User: What is this binder aimed at, and how does it sit?

Target, pyocin activator protein PrtN: MSENIVEFLKNDENKVEEIIKKYPITIPVSEVANLLGMTPKTVRAAIEDGNLGGVTWRTPGALNKGFNIPTSPFIRWYMQMRN

Starting design, a 94-residue minibinder: SFETPEEAAEWLKNNEGINFKDIIEVIMELAETFSKKDVLKMIKIFMEVLEEKIEKTDDSSQKFNLQYVLNKLKELYEFLVKKFEEEEEEEEED

Predicted complex (target, then binder):
């Protein structure tokens, strides 16, 4: 039984590793949403409310496409929140 | 350690600084002692406790963290249900 739980945790670690490989500079909002089990709308609201960690910003005048999530600070925050 | 699921549920209700790692450690400890059915039941109880904590928490940052933990527990629950069903089907085929 514990082995199934360890497998679940390993799958989550693999998701993080794949995100770092695919998005070494910035992560799309949709990928952050998938990682957190939330919607893109919820992630954008978290950025605006200051509840998403790392270093995030909006590009002025760029509605939903203007949310920027640098990879390294976000992953560092995500791993701290998880631990 | 916990002797009953109720003790674990009370620990969760009273714990202010809940993170995913702490909950996983409790679940893994319970998995050493309890049946598959009882472990799934306890995870459901944990999800219900987390839902209540989210409703009662006023701090938006804490709500966000608790929502993440709840989402991961739901994923774990579904993963384990599927794994346990696969194990039962293999036993029945023999």
């Amino acid at each position: 039984m514990s082995e199934n739980i360890v497998e679940f945790l390993k799958n989550d670690e693999n998701k993080v590793e794949e995100i770092i490989k695919k998005y070494p500079i910035t992560i799309p909002v949709s990928e952050v949403a998938n990682l957190l089990g939330m919607t893109p709308k919820t992630v954008r609201a978290a950025i605006e409310d200051g509840n998403l960690g790392g270093v995030t910003w909006r590009t002025p005048g760029a509605l939903n496409k203007g949310f920027n999530i640098p990879t390294s600070p976000f992953i560092r925050w995500y791993m701290q929140m998880r631990n | 350690s916990f002797e009953t699921p109720e003790e674990a549920a009370e620990w969760l209700k009273n714990n202010e600084g809940i993170n995913f790692k702490d909950i996983i450690e409790v679940i893994m400890e319970l998995a050493e002692t309890f049946s598959k059915k009882d472990v799934l039941k306890m995870i459901k109880i944990f999800m219900e406790v987390l839902e209540e904590k989210i409703e009662k928490t006023d701090d938006s940052s804490q709500k966000f963290n608790l929502q993440y933990v709840l989402n991961k527990l739901k994923e774990l629950y579904e993963f384990l249900v599927k794994k346990f069903e696969e194990e039962e089907e293999e036993e029945e085929e023999d």

Advisor: The binder's fourth helix runs along the target from Asn51 and Met38 to Phe8 and Asn4, while its second helix meets target Ile5, Leu9 and Arg82. All structures and outcomes here are computed predictions, not measurements.

User: What is your verdict on Gln67→Ser/Phe84→Met in the binder: help, hindrance or neither?

Advisor: Neither, by prediction, so the starting design stays. Ser67 only grazes target Met38, and Met84 leaves target Met1, which binder Leu80 now reaches. Both original contacts appear dispensable.

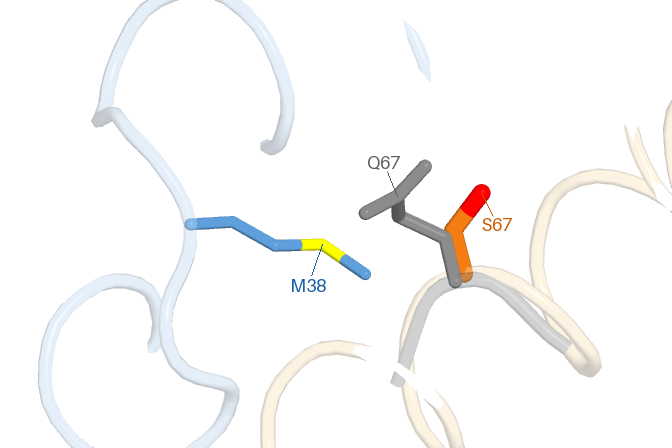
Gln67→Ser beside target Met38, with the old side chain gray, the new one orange and target residues blue. The close-ups each come from a single predicted structure, whose polar contacts are dashed; the discussion ignores those that don't recur across predictions.

User: Which way does Ser60→Ala/Phe64→Thr/Leu76→Ala shift affinity?

Advisor: Sharply downward, as modelled. Binder Phe64 lies against target Met38, Ala46, Asn51, Leu52 and Trp77, a largely hydrophobic patch that small, polar Thr hardly reaches. Ala60 loses the hydrogen bond to target Asn51, while Ala76 still meets target Phe8. The uncovered patch is a plausible cause.

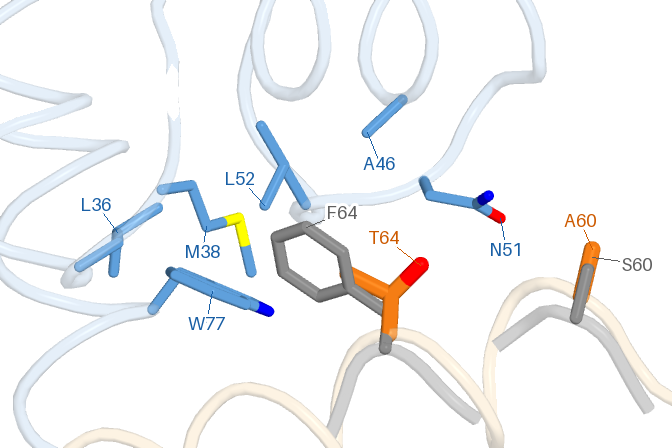
Phe64→Thr and Ser60→Ala near target Met38, Ala46, Asn51 and Trp77.

User: What is the impact of Ile27→Leu/Phe79→Tyr?

Advisor: Predicted binding strength is essentially unaffected. Residue 27 skims target Ile5 either way. Tyr79 keeps target Phe8 and hydrogen-bonds to target Glu7, but leaves target Asn4.

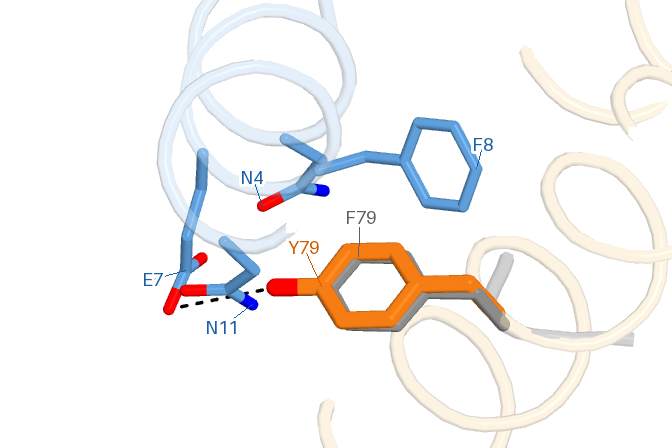
Phe79→Tyr beside target Asn4, Glu7 and Phe8.

User: Does Lys21→Met/Phe34→Glu/Asn65→Gln hurt binding?

Advisor: No, it is predicted to help, and this becomes the best design so far. Met21 keeps the backbone hydrogen bond to target Arg82 and adds contact with target Leu9. The longer Gln65 settles against target Met81, while residue 34 stays peripheral. An uncharged, hydrophobic side chain plausibly suits a spot between leucine and arginine better than lysine, though the credit cannot be divided.

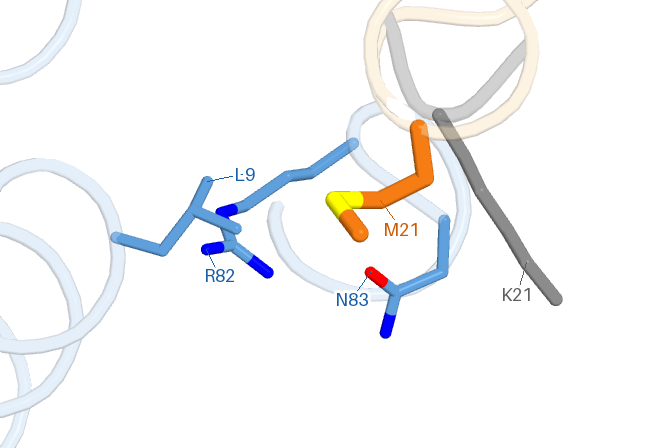
Lys21→Met beside target Leu9, Arg82 and Asn83.

User: Would Gln65→Val/Glu75→Pro bind less well than the best design so far?

Advisor: Yes, less well, the prediction says. The residues still touch target Met81 and Phe8 respectively, but binder Asn71 loses its hydrogen bond to target Leu36. Proline lacks a backbone NH and may disturb the fourth helix.

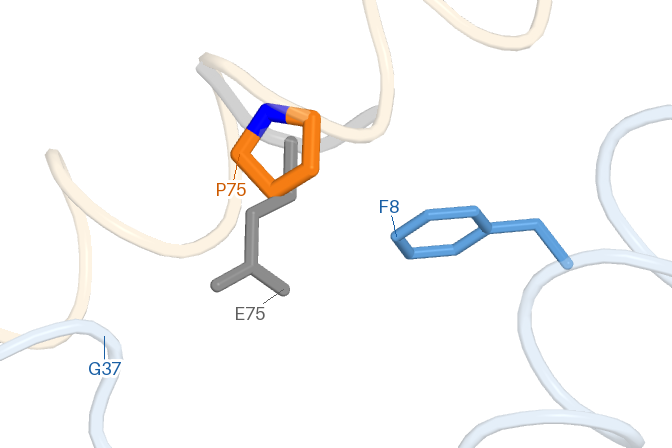
Glu75→Pro near target Phe8 and Gly37.

User: Is Ser60→Asn/Phe79→Tyr/Leu80→Arg a help or a hindrance?

Advisor: A predicted hindrance. Asn60 loses the hydrogen bond to target Asn51, while Tyr79 gains one to target Glu7. Arg80 bonds to target Met1's backbone, but binder Ala31, Val39 and Phe84 all lose that methionine. A charge may fit this hydrophobic cluster poorly.

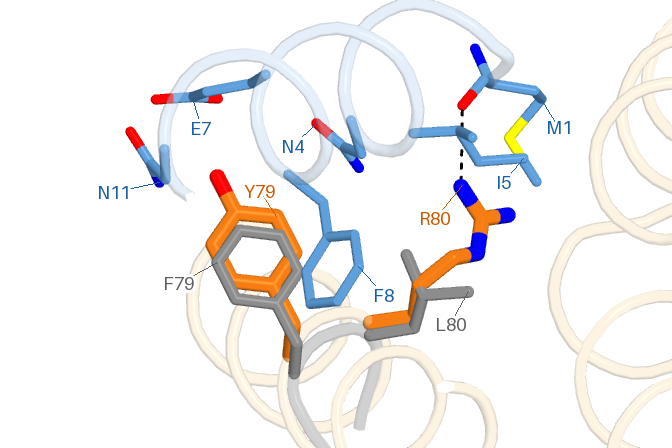
Phe79→Tyr and Leu80→Arg near target Met1, Ile5, Glu7 and Phe8.

User: Where does Ser35→Leu/Asn71→Tyr move affinity?

Advisor: Downward; affinity likely drops. Binder Asn71 hydrogen-bonds to the backbone of target Leu36 and Gly37, whereas Tyr merely rests there, suggesting that a compact polar group fits better. Binder Phe64 and Gln67 also lose contacts, and Leu35, in a binder loop, makes no lasting one.

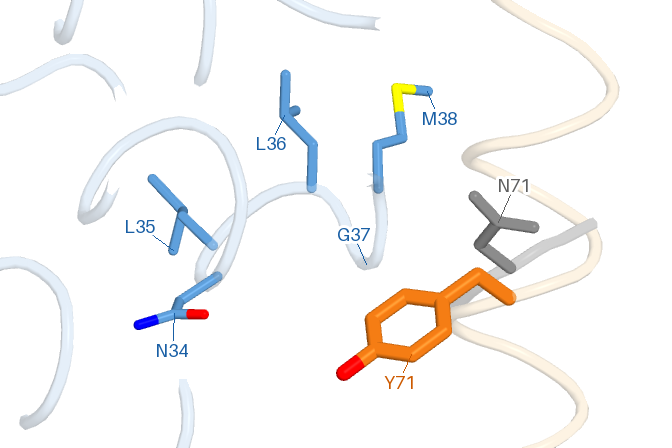
Asn71→Tyr beside target Leu36 and Gly37.

User: How does Glu34→Leu/Ser35→Asn/Gln67→Met affect binding strength?

Advisor: It is expected to stay about the same. Both loop positions only brush target Met1, before and after. Met67 sits more loosely against target Met38 than Gln does, again suggesting a forgiving position.

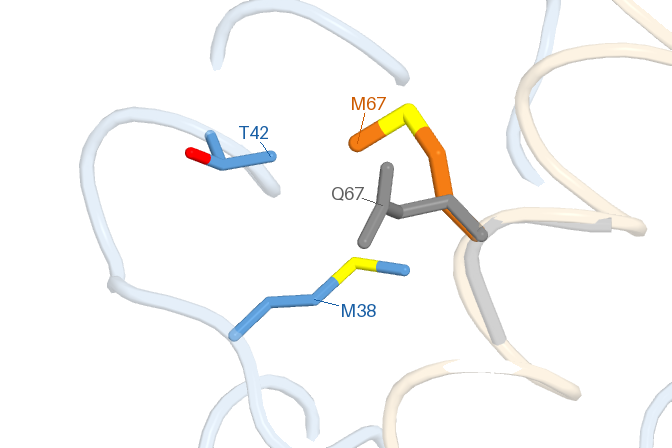
Gln67→Met near target Met38 and Thr42.

User: Does Gln67→Leu/Tyr68→Trp hurt?

Advisor: Yes, it hurts modelled binding. Leu67 keeps target Met38. Trp68 covers target Leu36, Tyr78, Met81 and Arg82 as tyrosine does, but loses the hydrogen bond to Tyr78. Binder Lys72 picks up that partner, apparently without compensating.

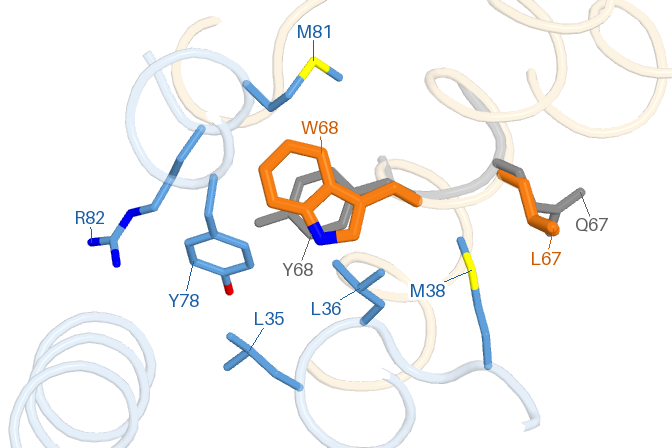
Tyr68→Trp and Gln67→Leu near target Leu36, Met38, Tyr78 and Met81.

User: Would Phe20→Val/Glu87→Ser bind less well?

Advisor: No, about as well, by prediction. Val20 gives up target Phe8 but lies against target Arg82, and its backbone hydrogen bond shifts from Arg82 to Met81. Ser87 drops the bond to target Asn4 at no evident cost.

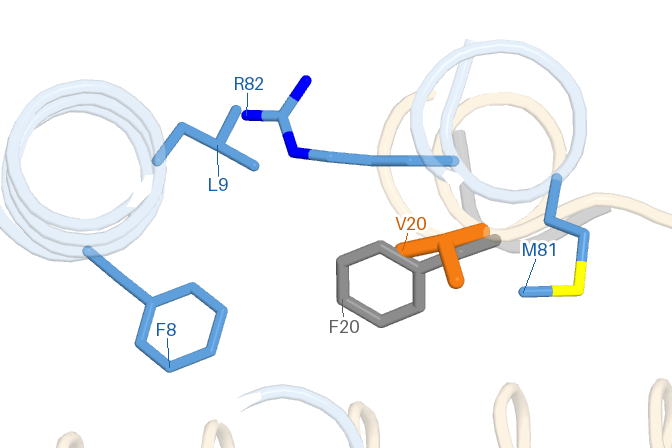
Phe20→Val near target Phe8, Met81 and Arg82.

User: What is your verdict on Phe64→Tyr/Leu76→Phe?

Advisor: A hindrance, as computed. Tyr64 keeps target Ala46 and Asn51 but loses Leu36, Met38, Leu52 and Trp77, so its hydroxyl may be unwelcome. Phe76 adds target Ile5 alongside Phe8, but possibly crowds binder Leu80, which loses target Asn4 and Ile5.

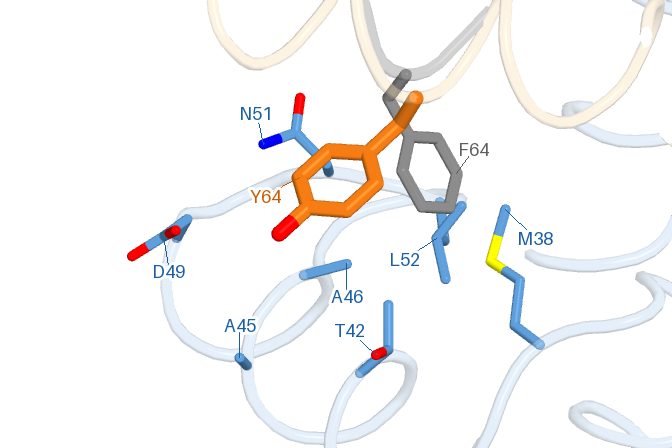
Phe64→Tyr near target Met38, Ala46, Asn51 and Leu52.

User: Predict how Asn19→Gln/Lys72→Val/Phe79→Tyr shifts affinity.

Advisor: In neither direction; affinity is likely unchanged. Gln19 loses its hydrogen bond to target Asn83. Val72 trades a salt bridge with target Asp12 for contact with target Phe8, and Tyr79 again bonds to target Glu7. Gains may offset losses.

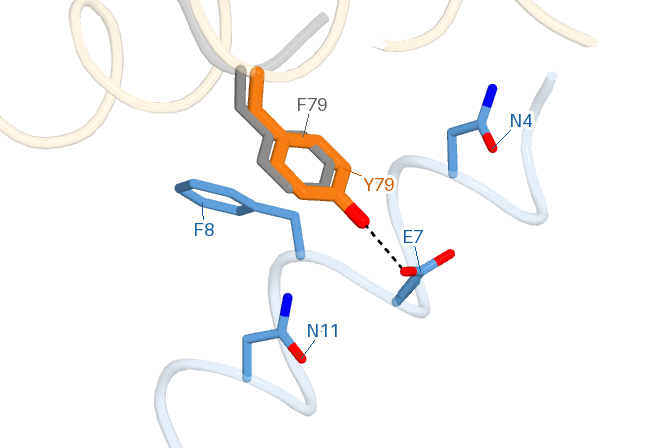
Phe79→Tyr beside target Asn4, Glu7 and Phe8.

User: What does Asn19→Thr/Phe64→Ile do to binding strength?

Advisor: Predicted strength increases, making this the best design so far. Thr19 keeps the hydrogen bond to target Asn83's backbone and exchanges target Arg82 for Met81, to which binder Phe20 gains a backbone bond. Ile64 retains target Ala46, Asn51 and Trp77 but covers less than Phe, and binder Ser60 loses its bond to Asn51. A better-seated loop may contribute, though neither substitution is isolated.

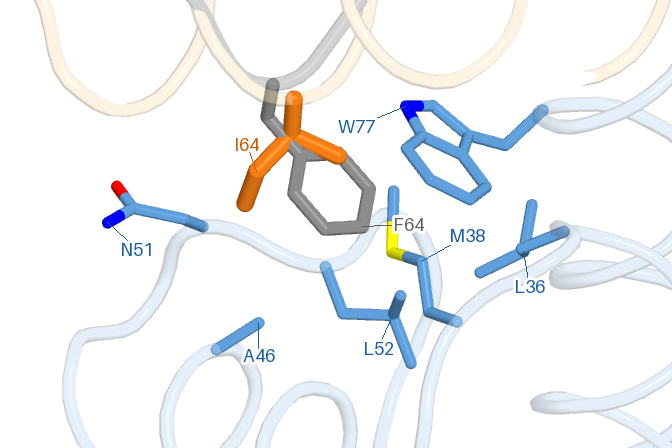
Phe64→Ile near target Ala46, Asn51 and Trp77.

User: Does Thr19→Val/Met28→Leu/Ser60→Leu hurt?

Advisor: Yes, predicted binding falls steeply. Val19 resembles Thr in shape but lacks its hydroxyl, and the bond to target Asn83 disappears. Leu28 keeps target Ser2 and Ile5, while Leu60 only skims the target around Asp49 and Asn51. Since the Gln19 candidate loses the same bond without penalty, the contacts do not fully explain the drop.

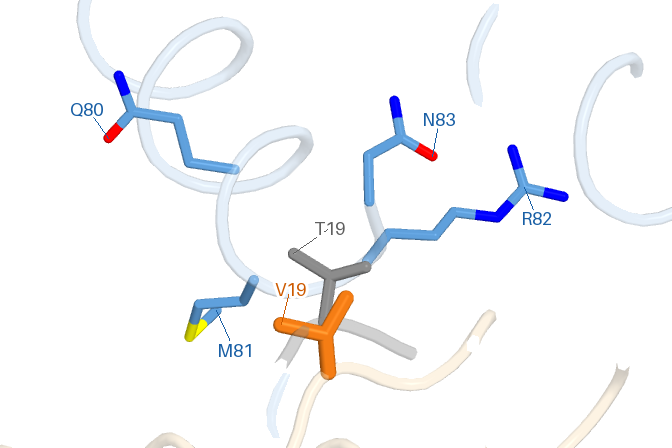
Thr19→Val beside target Met81, Arg82 and Asn83.

User: Would Glu34→Gln/Lys72→Met/Glu75→Gln bind less well than the best design so far?

Advisor: Yes, much less well, as modelled. Met72 touches target Phe8 and Asp12 but cannot form the salt bridge, and binder Asn71 loses its bond to target Gly37. Gln75 keeps Phe8, and Gln34 remains peripheral. The Val72 candidate tolerates losing that bridge, so the combined changes may be responsible.

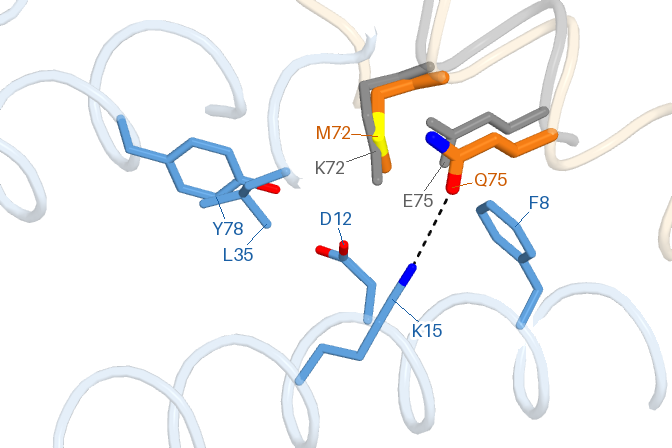
Lys72→Met and Glu75→Gln near target Phe8, Asp12 and Lys15.

User: Does Phe20→Leu/Tyr68→His help or hinder?

Advisor: It is predicted to hinder greatly. Leu20 loses target Phe8 and the backbone bonds to target Met81 and Arg82. His68 loses Arg82 and, like Trp, the hydrogen bond to target Tyr78. Both sites loosen together, which could explain the large effect.

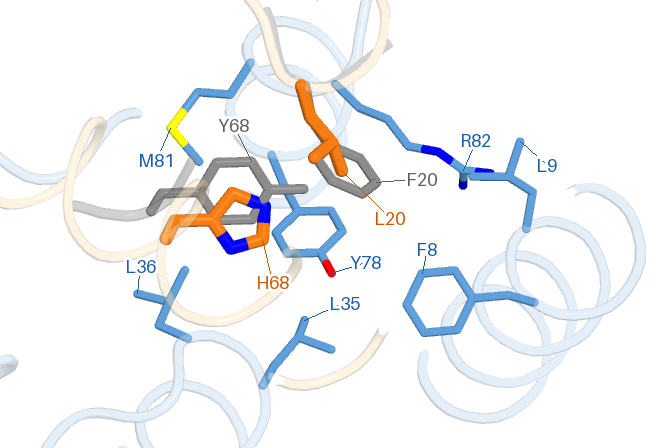
Tyr68→His and Phe20→Leu near target Phe8, Tyr78, Met81 and Arg82.

User: Which design is best overall, and what does this target want?

Advisor: The best carries Asn19→Thr/Lys21→Met/Phe34→Glu/Phe64→Ile/Asn65→Gln and is predicted to bind far better than the start.

Final design: SFETPEEAAEWLKNNEGITFMDIIEVIMELAETESKKDVLKMIKIFMEVLEEKIEKTDDSSQKIQLQYVLNKLKELYEFLVKKFEEEEEEEEED

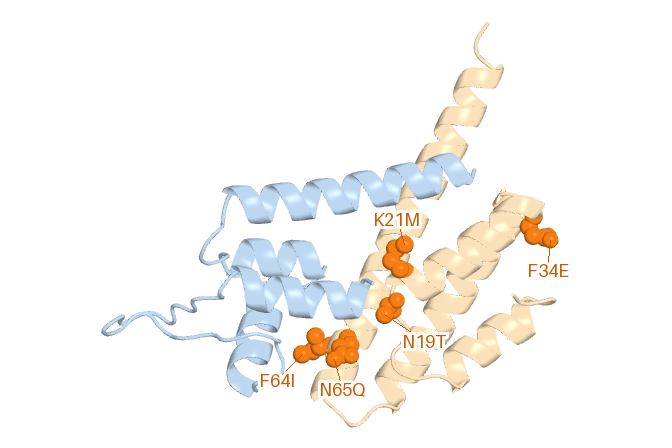
The final complex, with the target pale blue, the binder pale orange and side chains that differ from the start as orange spheres.

Because substitutions come in groups, each preference is an inference. The predictions favor hydrophobic binder side chains at 21 against target Leu9, at 64 against target Ala46 and Trp77, and at 76 and 80 against target Phe8 and Ile5. They favor binder residues that can hydrogen-bond in place: Thr19 to target Asn83, Tyr68 to target Tyr78, and Asn71 to the target backbone at Leu36 and Gly37. Backbone pairing of binder 20 and 21 with target Met81 and Arg82 also marks the best design, as do binder Gln65 against Met81 and Lys72 against target Asp12.

Binder positions 34, 67, 84 and 87 look tolerant, and 79 accepts either Phe or Tyr. The predictions argue against hydroxyl-bearing residues at 64, replacing Tyr68, a bulky ring at 71, proline at 75 and arginine at 80.